The target is a bacterial dinitrogenase iron-molybdenum cofactor protein: MKIAIPTEQGQLYGHFGHCPQVTLFTLNGLDVVEVELLDAPPHKPGVLPTWLRDKGATVVIAGSMGQHALALLAKFGIRTIVGAPKATPAELVDAYLAGTLLEGENDCHHDHHHHDHEHHCESER

The starting design was a 65-residue minibinder: QAFFFLFRITGGNPVLARLAMEYMKRRYGGPLSRWEMIDAYLEMMQEMKEEERRRKEEEKKKKNQ

The site spanned target strands bearing Thr23, Phe25, Val32, Val35 and Leu37, and a helix bearing Ala90, Val93, Asp94 and Leu97. The binder's third helix laid Trp35, Ile38 and Leu42 across this surface, while Arg8 and Ile9 of its first helix hydrogen-bonded to the strand backbone. All structures and binding effects here came from computation, not experiment.

## Trial 1: Y41F, Q46I, E50D

Together, Y41F, Q46I and E50D left predicted binding about the same, so the starting design remained the reference. Binder position 46 traded a hydrogen bond to target Gln21 for packing against Gln9, perhaps an even exchange. The other two positions stayed peripheral.

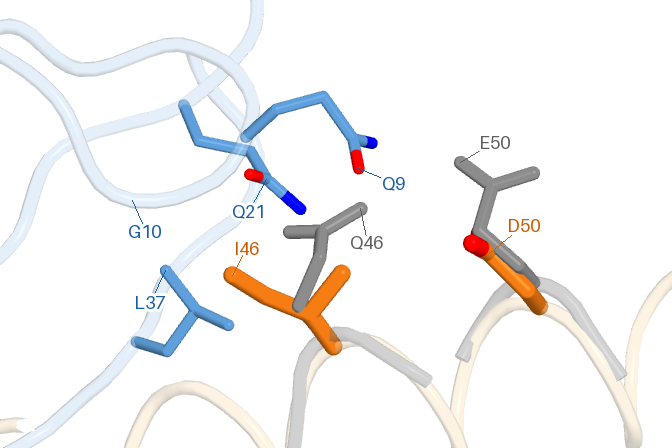
Q46I and E50D near target Gln9 and Gln21, with old side chains gray, new ones orange and target residues blue. Throughout, dashed lines are the polar contacts of just the one model drawn; a bond that most other predictions lack is treated as absent in the text.

## Trial 2: L42Y

L42Y made predicted binding far weaker. Leucine had nestled against target Thr23, Val35 and Pro89, and the mutant could not be placed reliably. The larger, hydroxyl-bearing ring probably did not fit.

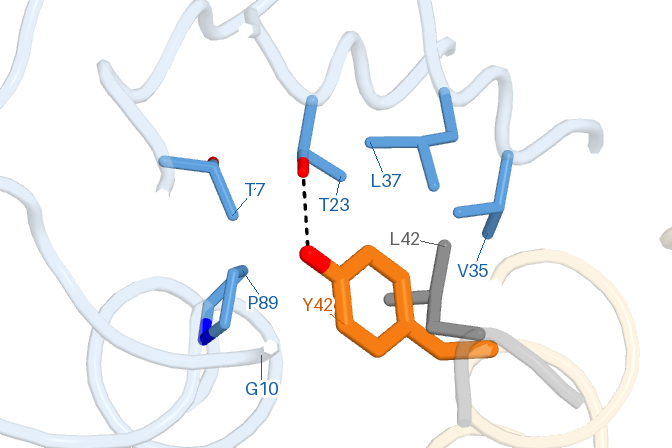
L42Y near target Thr23, Val35 and Pro89.

## Trial 3: W35Y, I38V, D39V

Combining W35Y, I38V and D39V gave a far poorer predicted binder. Tyrosine lost tryptophan's contacts with target Val32, Val93 and Leu97 and its hydrogen bond to Asp94. Binder Val38 reached only target Phe25, and Val39 lost the bond to target Thr88. Reduced hydrophobic burial was a plausible cause, though no mutation was isolated.

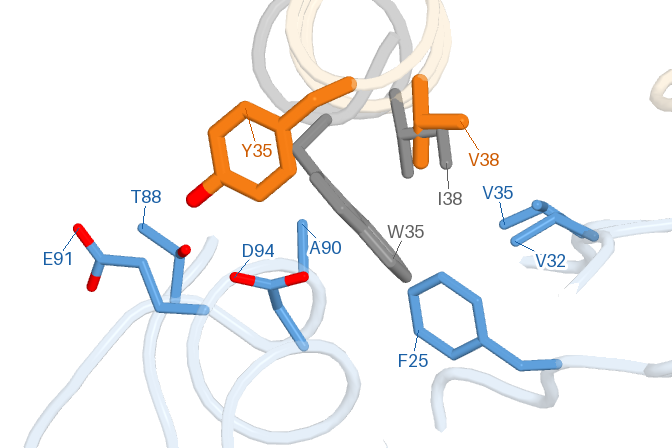
W35Y and I38V near target Phe25, Val32, Ala90 and Asp94.

## Trial 4: R34K, K49M, E50D, N64P

R34K, K49M, E50D and N64P were predicted to stabilize the complex, and all entered the reference. Binder Asp50 hydrogen-bonded to target Gln9, which glutamate had only brushed, and Met49 replaced lysine with an uncharged chain against target Leu37. Binder Asp39 gained a bond to target Ala90's backbone, while Lys34 grazed the target and Pro64 stayed clear. E50D had also appeared in the neutral first trial, so it may not suffice alone.

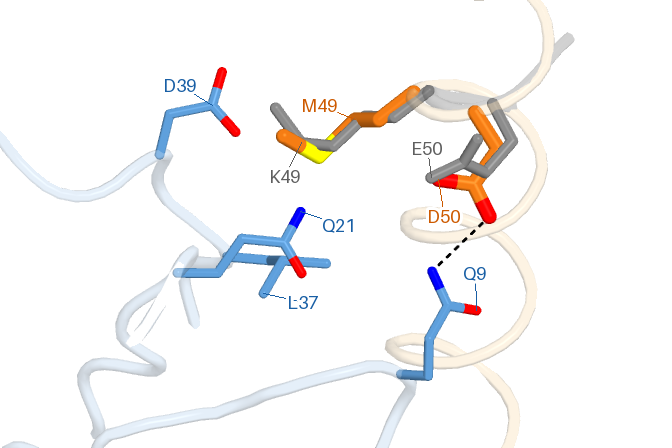
K49M and E50D near target Gln9 and Leu37.

## Trial 5: P14A, K56A, K60P

P14A, K56A and K60P made little difference by the score and were not kept. None of these positions engaged the target steadily, before or after.

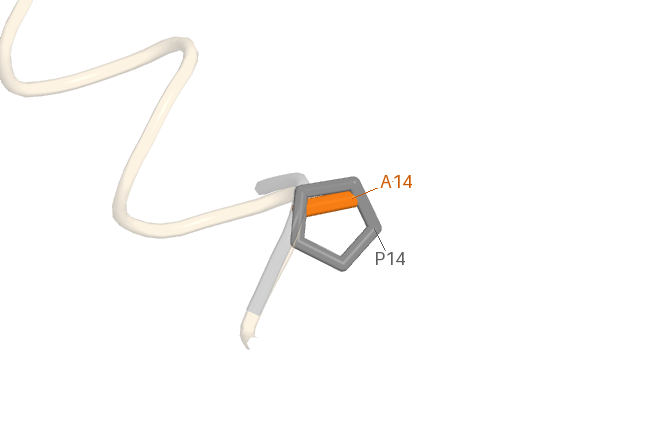
P14A, with no target residue close enough to draw.

## Trial 6: D39S, L42E, D50S

With D39S, L42E and D50S, predicted binding was far weaker, and no dependable binding mode emerged. The aspartates had hydrogen-bonded to target Thr88, Ala90 and Gln9. Placing a charge in leucine's largely nonpolar seat was likely costly, but the serines may also have contributed.

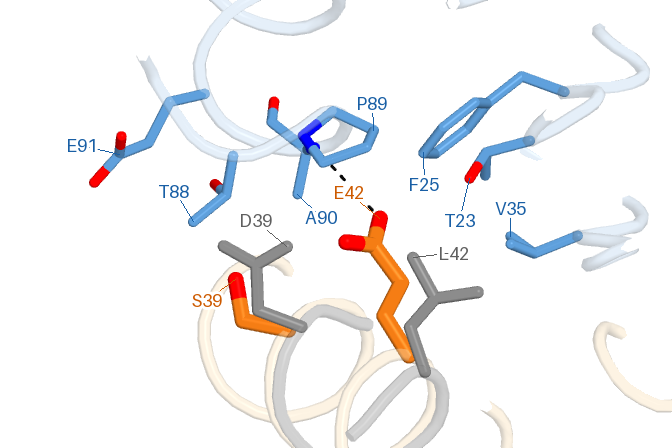
L42E and D39S near target Thr23, Val35, Thr88 and Pro89.

## Trial 7: I9M, I38L, Y41E, R53Q

The set I9M, I38L, Y41E and R53Q was far inferior by the score. Both isoleucines had rested against target Val35, with binder Tyr41 at the fringe. Altered branching or the new charge may have disturbed that packing, but the modelled complex was too uncertain to tell.

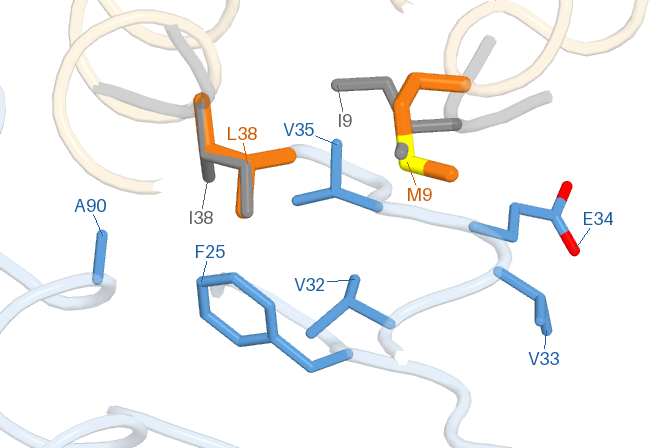
I38L and I9M near target Phe25, Val32 and Val35.

## Trial 8: D50L

D50L alone weakened predicted binding. Leucine lost aspartate's hydrogen bond to target Gln9 and found no lasting contact instead, suggesting that this edge prefers a polar partner. Binder Asp39 also sat near the like charge of target Glu91.

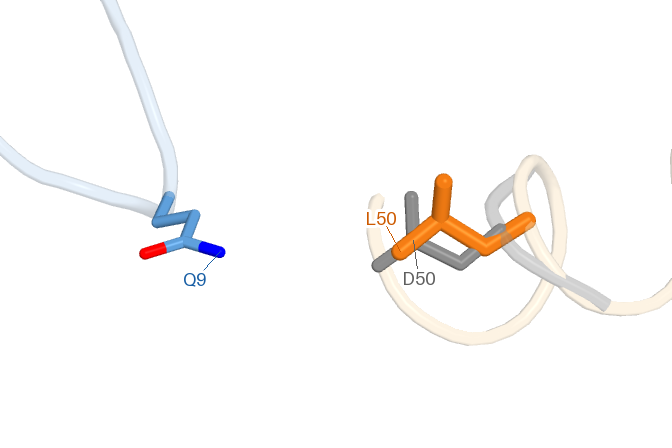
D50L near target Gln9.

## Trial 9: G30R, D39N, K63S

G30R, D39N and K63S yielded a better predicted binder, which became the reference. Binder Asn39 still leaned on target Thr88 but lacked aspartate's hydrogen bonds, and binder Leu42 lost contact with target Pro89. Removing a negative charge near target Glu91 may have outweighed these losses. The two loop mutations made no steady target contact, although indirect effects remained possible.

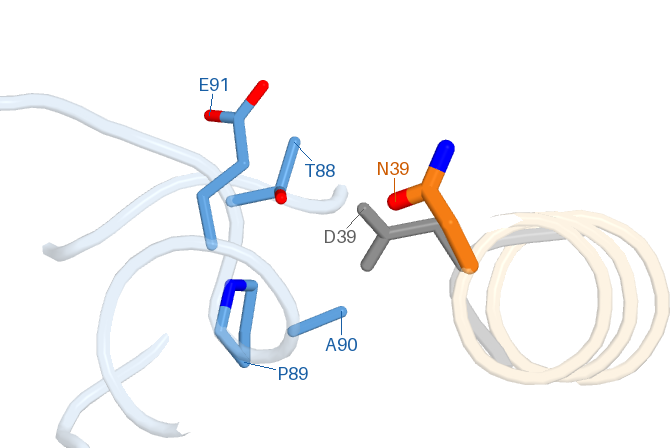
D39N near target Thr88, Ala90 and Glu91.

## Trial 10: W35Q, I38Q, D50Y

W35Q, I38Q and D50Y were predicted to destabilize the complex severely, leaving the binder's placement unresolved. Polar glutamines presumably suited the hydrophobic patch around target Phe25, Val32 and Ala90 poorly, and the aspartate that bonded to target Gln9 was gone too.

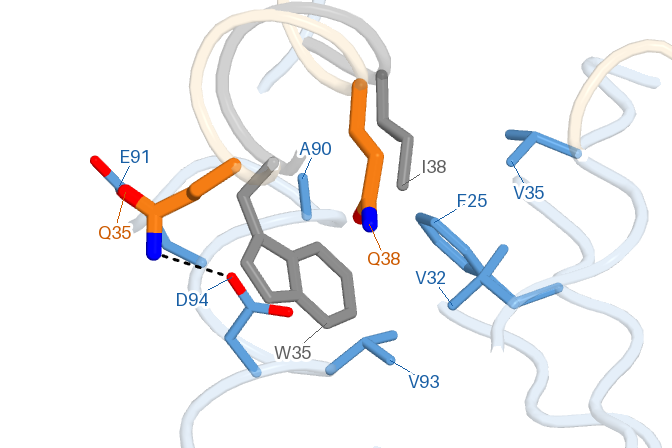
W35Q and I38Q near target Phe25, Val32, Ala90 and Val93.

## Trial 11: F5Y, D50N, R53H

Predicted binding held steady with F5Y, D50N and R53H, and the reference stood. Binder Asn50 kept the bond to target Gln9, suggesting that this contact needs no charge, while binder Tyr5 stayed marginal. R53H removed a salt bridge to the target's Asp39, possibly offset by extra packing from binder Met49 and a bond from binder Asn39 to target Thr88.

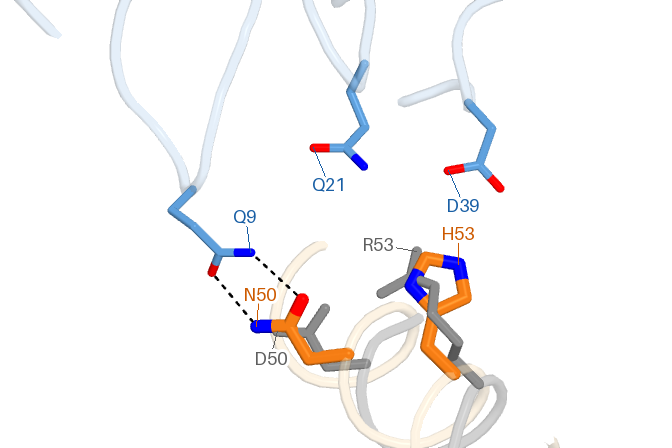
R53H and D50N near target Gln9, Gln21 and Asp39.

## Trial 12: L42M

L42M produced a far poorer predicted binder. Methionine kept target Val35 but exchanged Thr23 for Leu37. Binder Arg8 also lost its bond to target Val32, and binder Ile38 its packing against target Val35. As with tyrosine, leucine's shape seemed hard to replace.

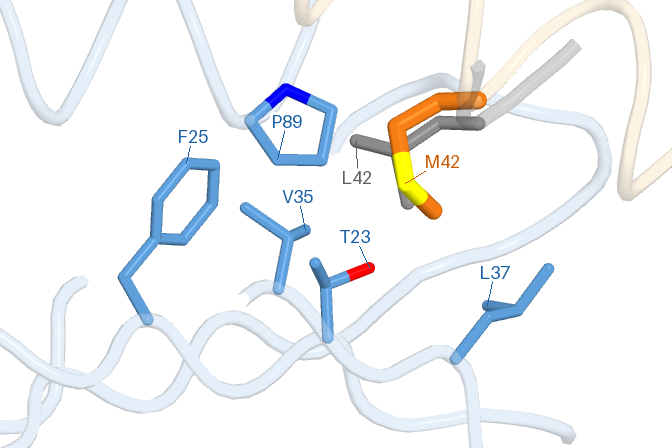
L42M near target Thr23, Val35 and Leu37.

## Trial 13: Q46H

Q46H was inferior by the score. Histidine retained glutamine's packing against target Gln9 and Leu37 and added a hydrogen bond to Gln21, but binder Asp50 lost its bond to target Gln9. That loss may have dominated, consistent with D50L.

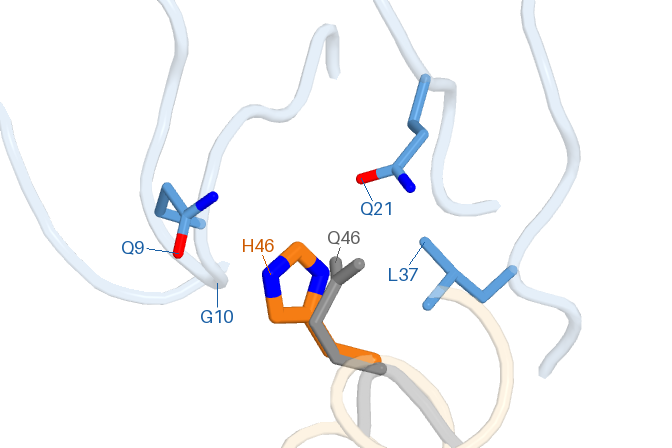
Q46H near target Gln9, Gln21 and Leu37.

## Trial 14: T10S

T10S strengthened predicted binding and joined the reference. Neither threonine nor serine touched the target consistently, and binder Ile38 lost contact with target Val35, so the contacts did not explain the gain.

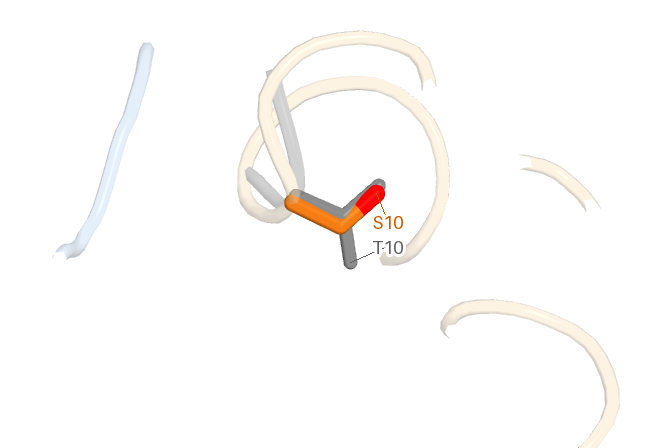
T10S, with no target residue near enough to show.

## Trial 15: F5Q, R8L, W35I

Predicted binding was weaker with F5Q, R8L and W35I. Binder Leu8 lost arginine's bond to the target Val32 backbone, and position 5 lost a glancing contact. Binder Ile35 reached only target Ala90 and Asp94, without the indole's hydrogen bond. The losses at positions 8 and 35 could both have mattered.

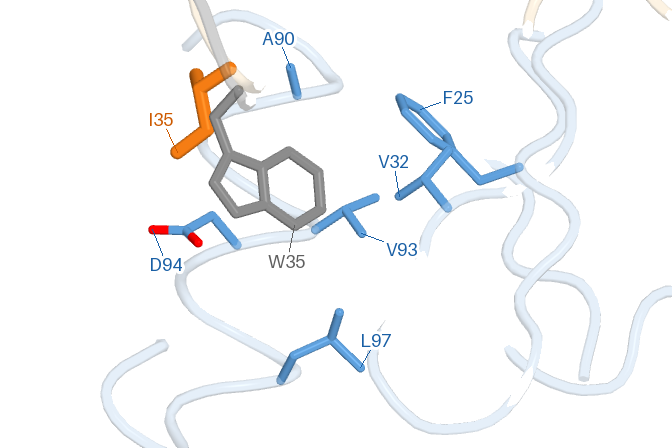
W35I near target Val32, Ala90, Asp94 and Leu97.

## Trial 16: R53K, K56A, K60P

R53K, K56A and K60P left predicted binding essentially unchanged and were not adopted. In this comparison, neither the old nor the new residues held a lasting target contact.

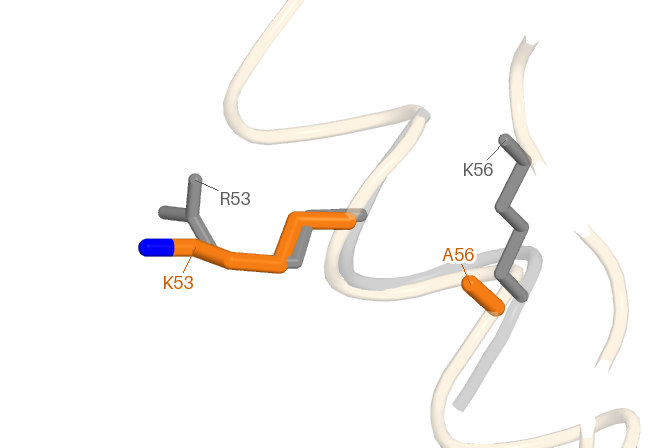
R53K and K56A, with no target residue close enough to draw.

## What the target wants

The best design, from trial 14, carried T10S, G30R, R34K, D39N, K49M, E50D, K63S and N64P, and was a far better predicted binder than the start: QAFFFLFRISGGNPVLARLAMEYMKRRYGRPLSKWEMINAYLEMMQEMMDEERRRKEEEKKKSPQ

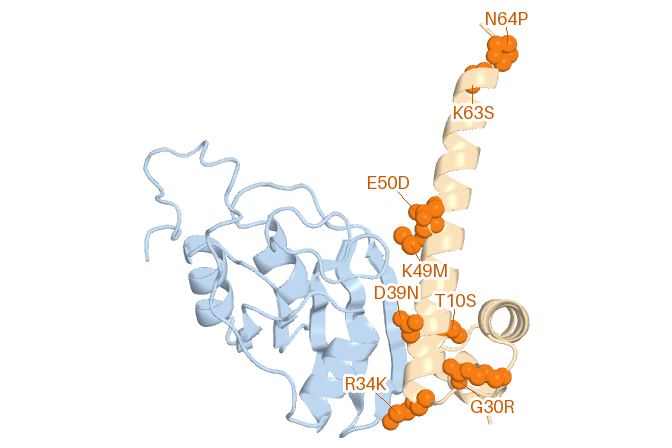
The final complex, with the target pale blue, the binder pale orange and side chains that differ from the start as orange spheres.

The predictions favored a closely fitted hydrophobic center. Binder Trp35 spanned target Val32, Ala90, Val93 and Leu97 while hydrogen-bonding to Asp94, binder Ile38 covered target Phe25, and binder Leu42 met target Thr23 and Val35. The evidence was cleanest for Leu42, where single mutations were very costly. Alongside, binder Arg8 and Ile9 held the target's strand backbone, though like Trp35 and Ile38 they were changed only in combinations.

Around that center, the predictions favored a small hydrogen-bonding residue at binder position 50 for target Gln9, and glutamine over histidine at 46. More tentatively, they favored methionine at 49 against target Leu37 and a neutral amide at 39 near target Glu91. They disfavored shrinking or reshaping the central side chains, making them polar or charged, and giving up the hydrogen bond to target Gln9.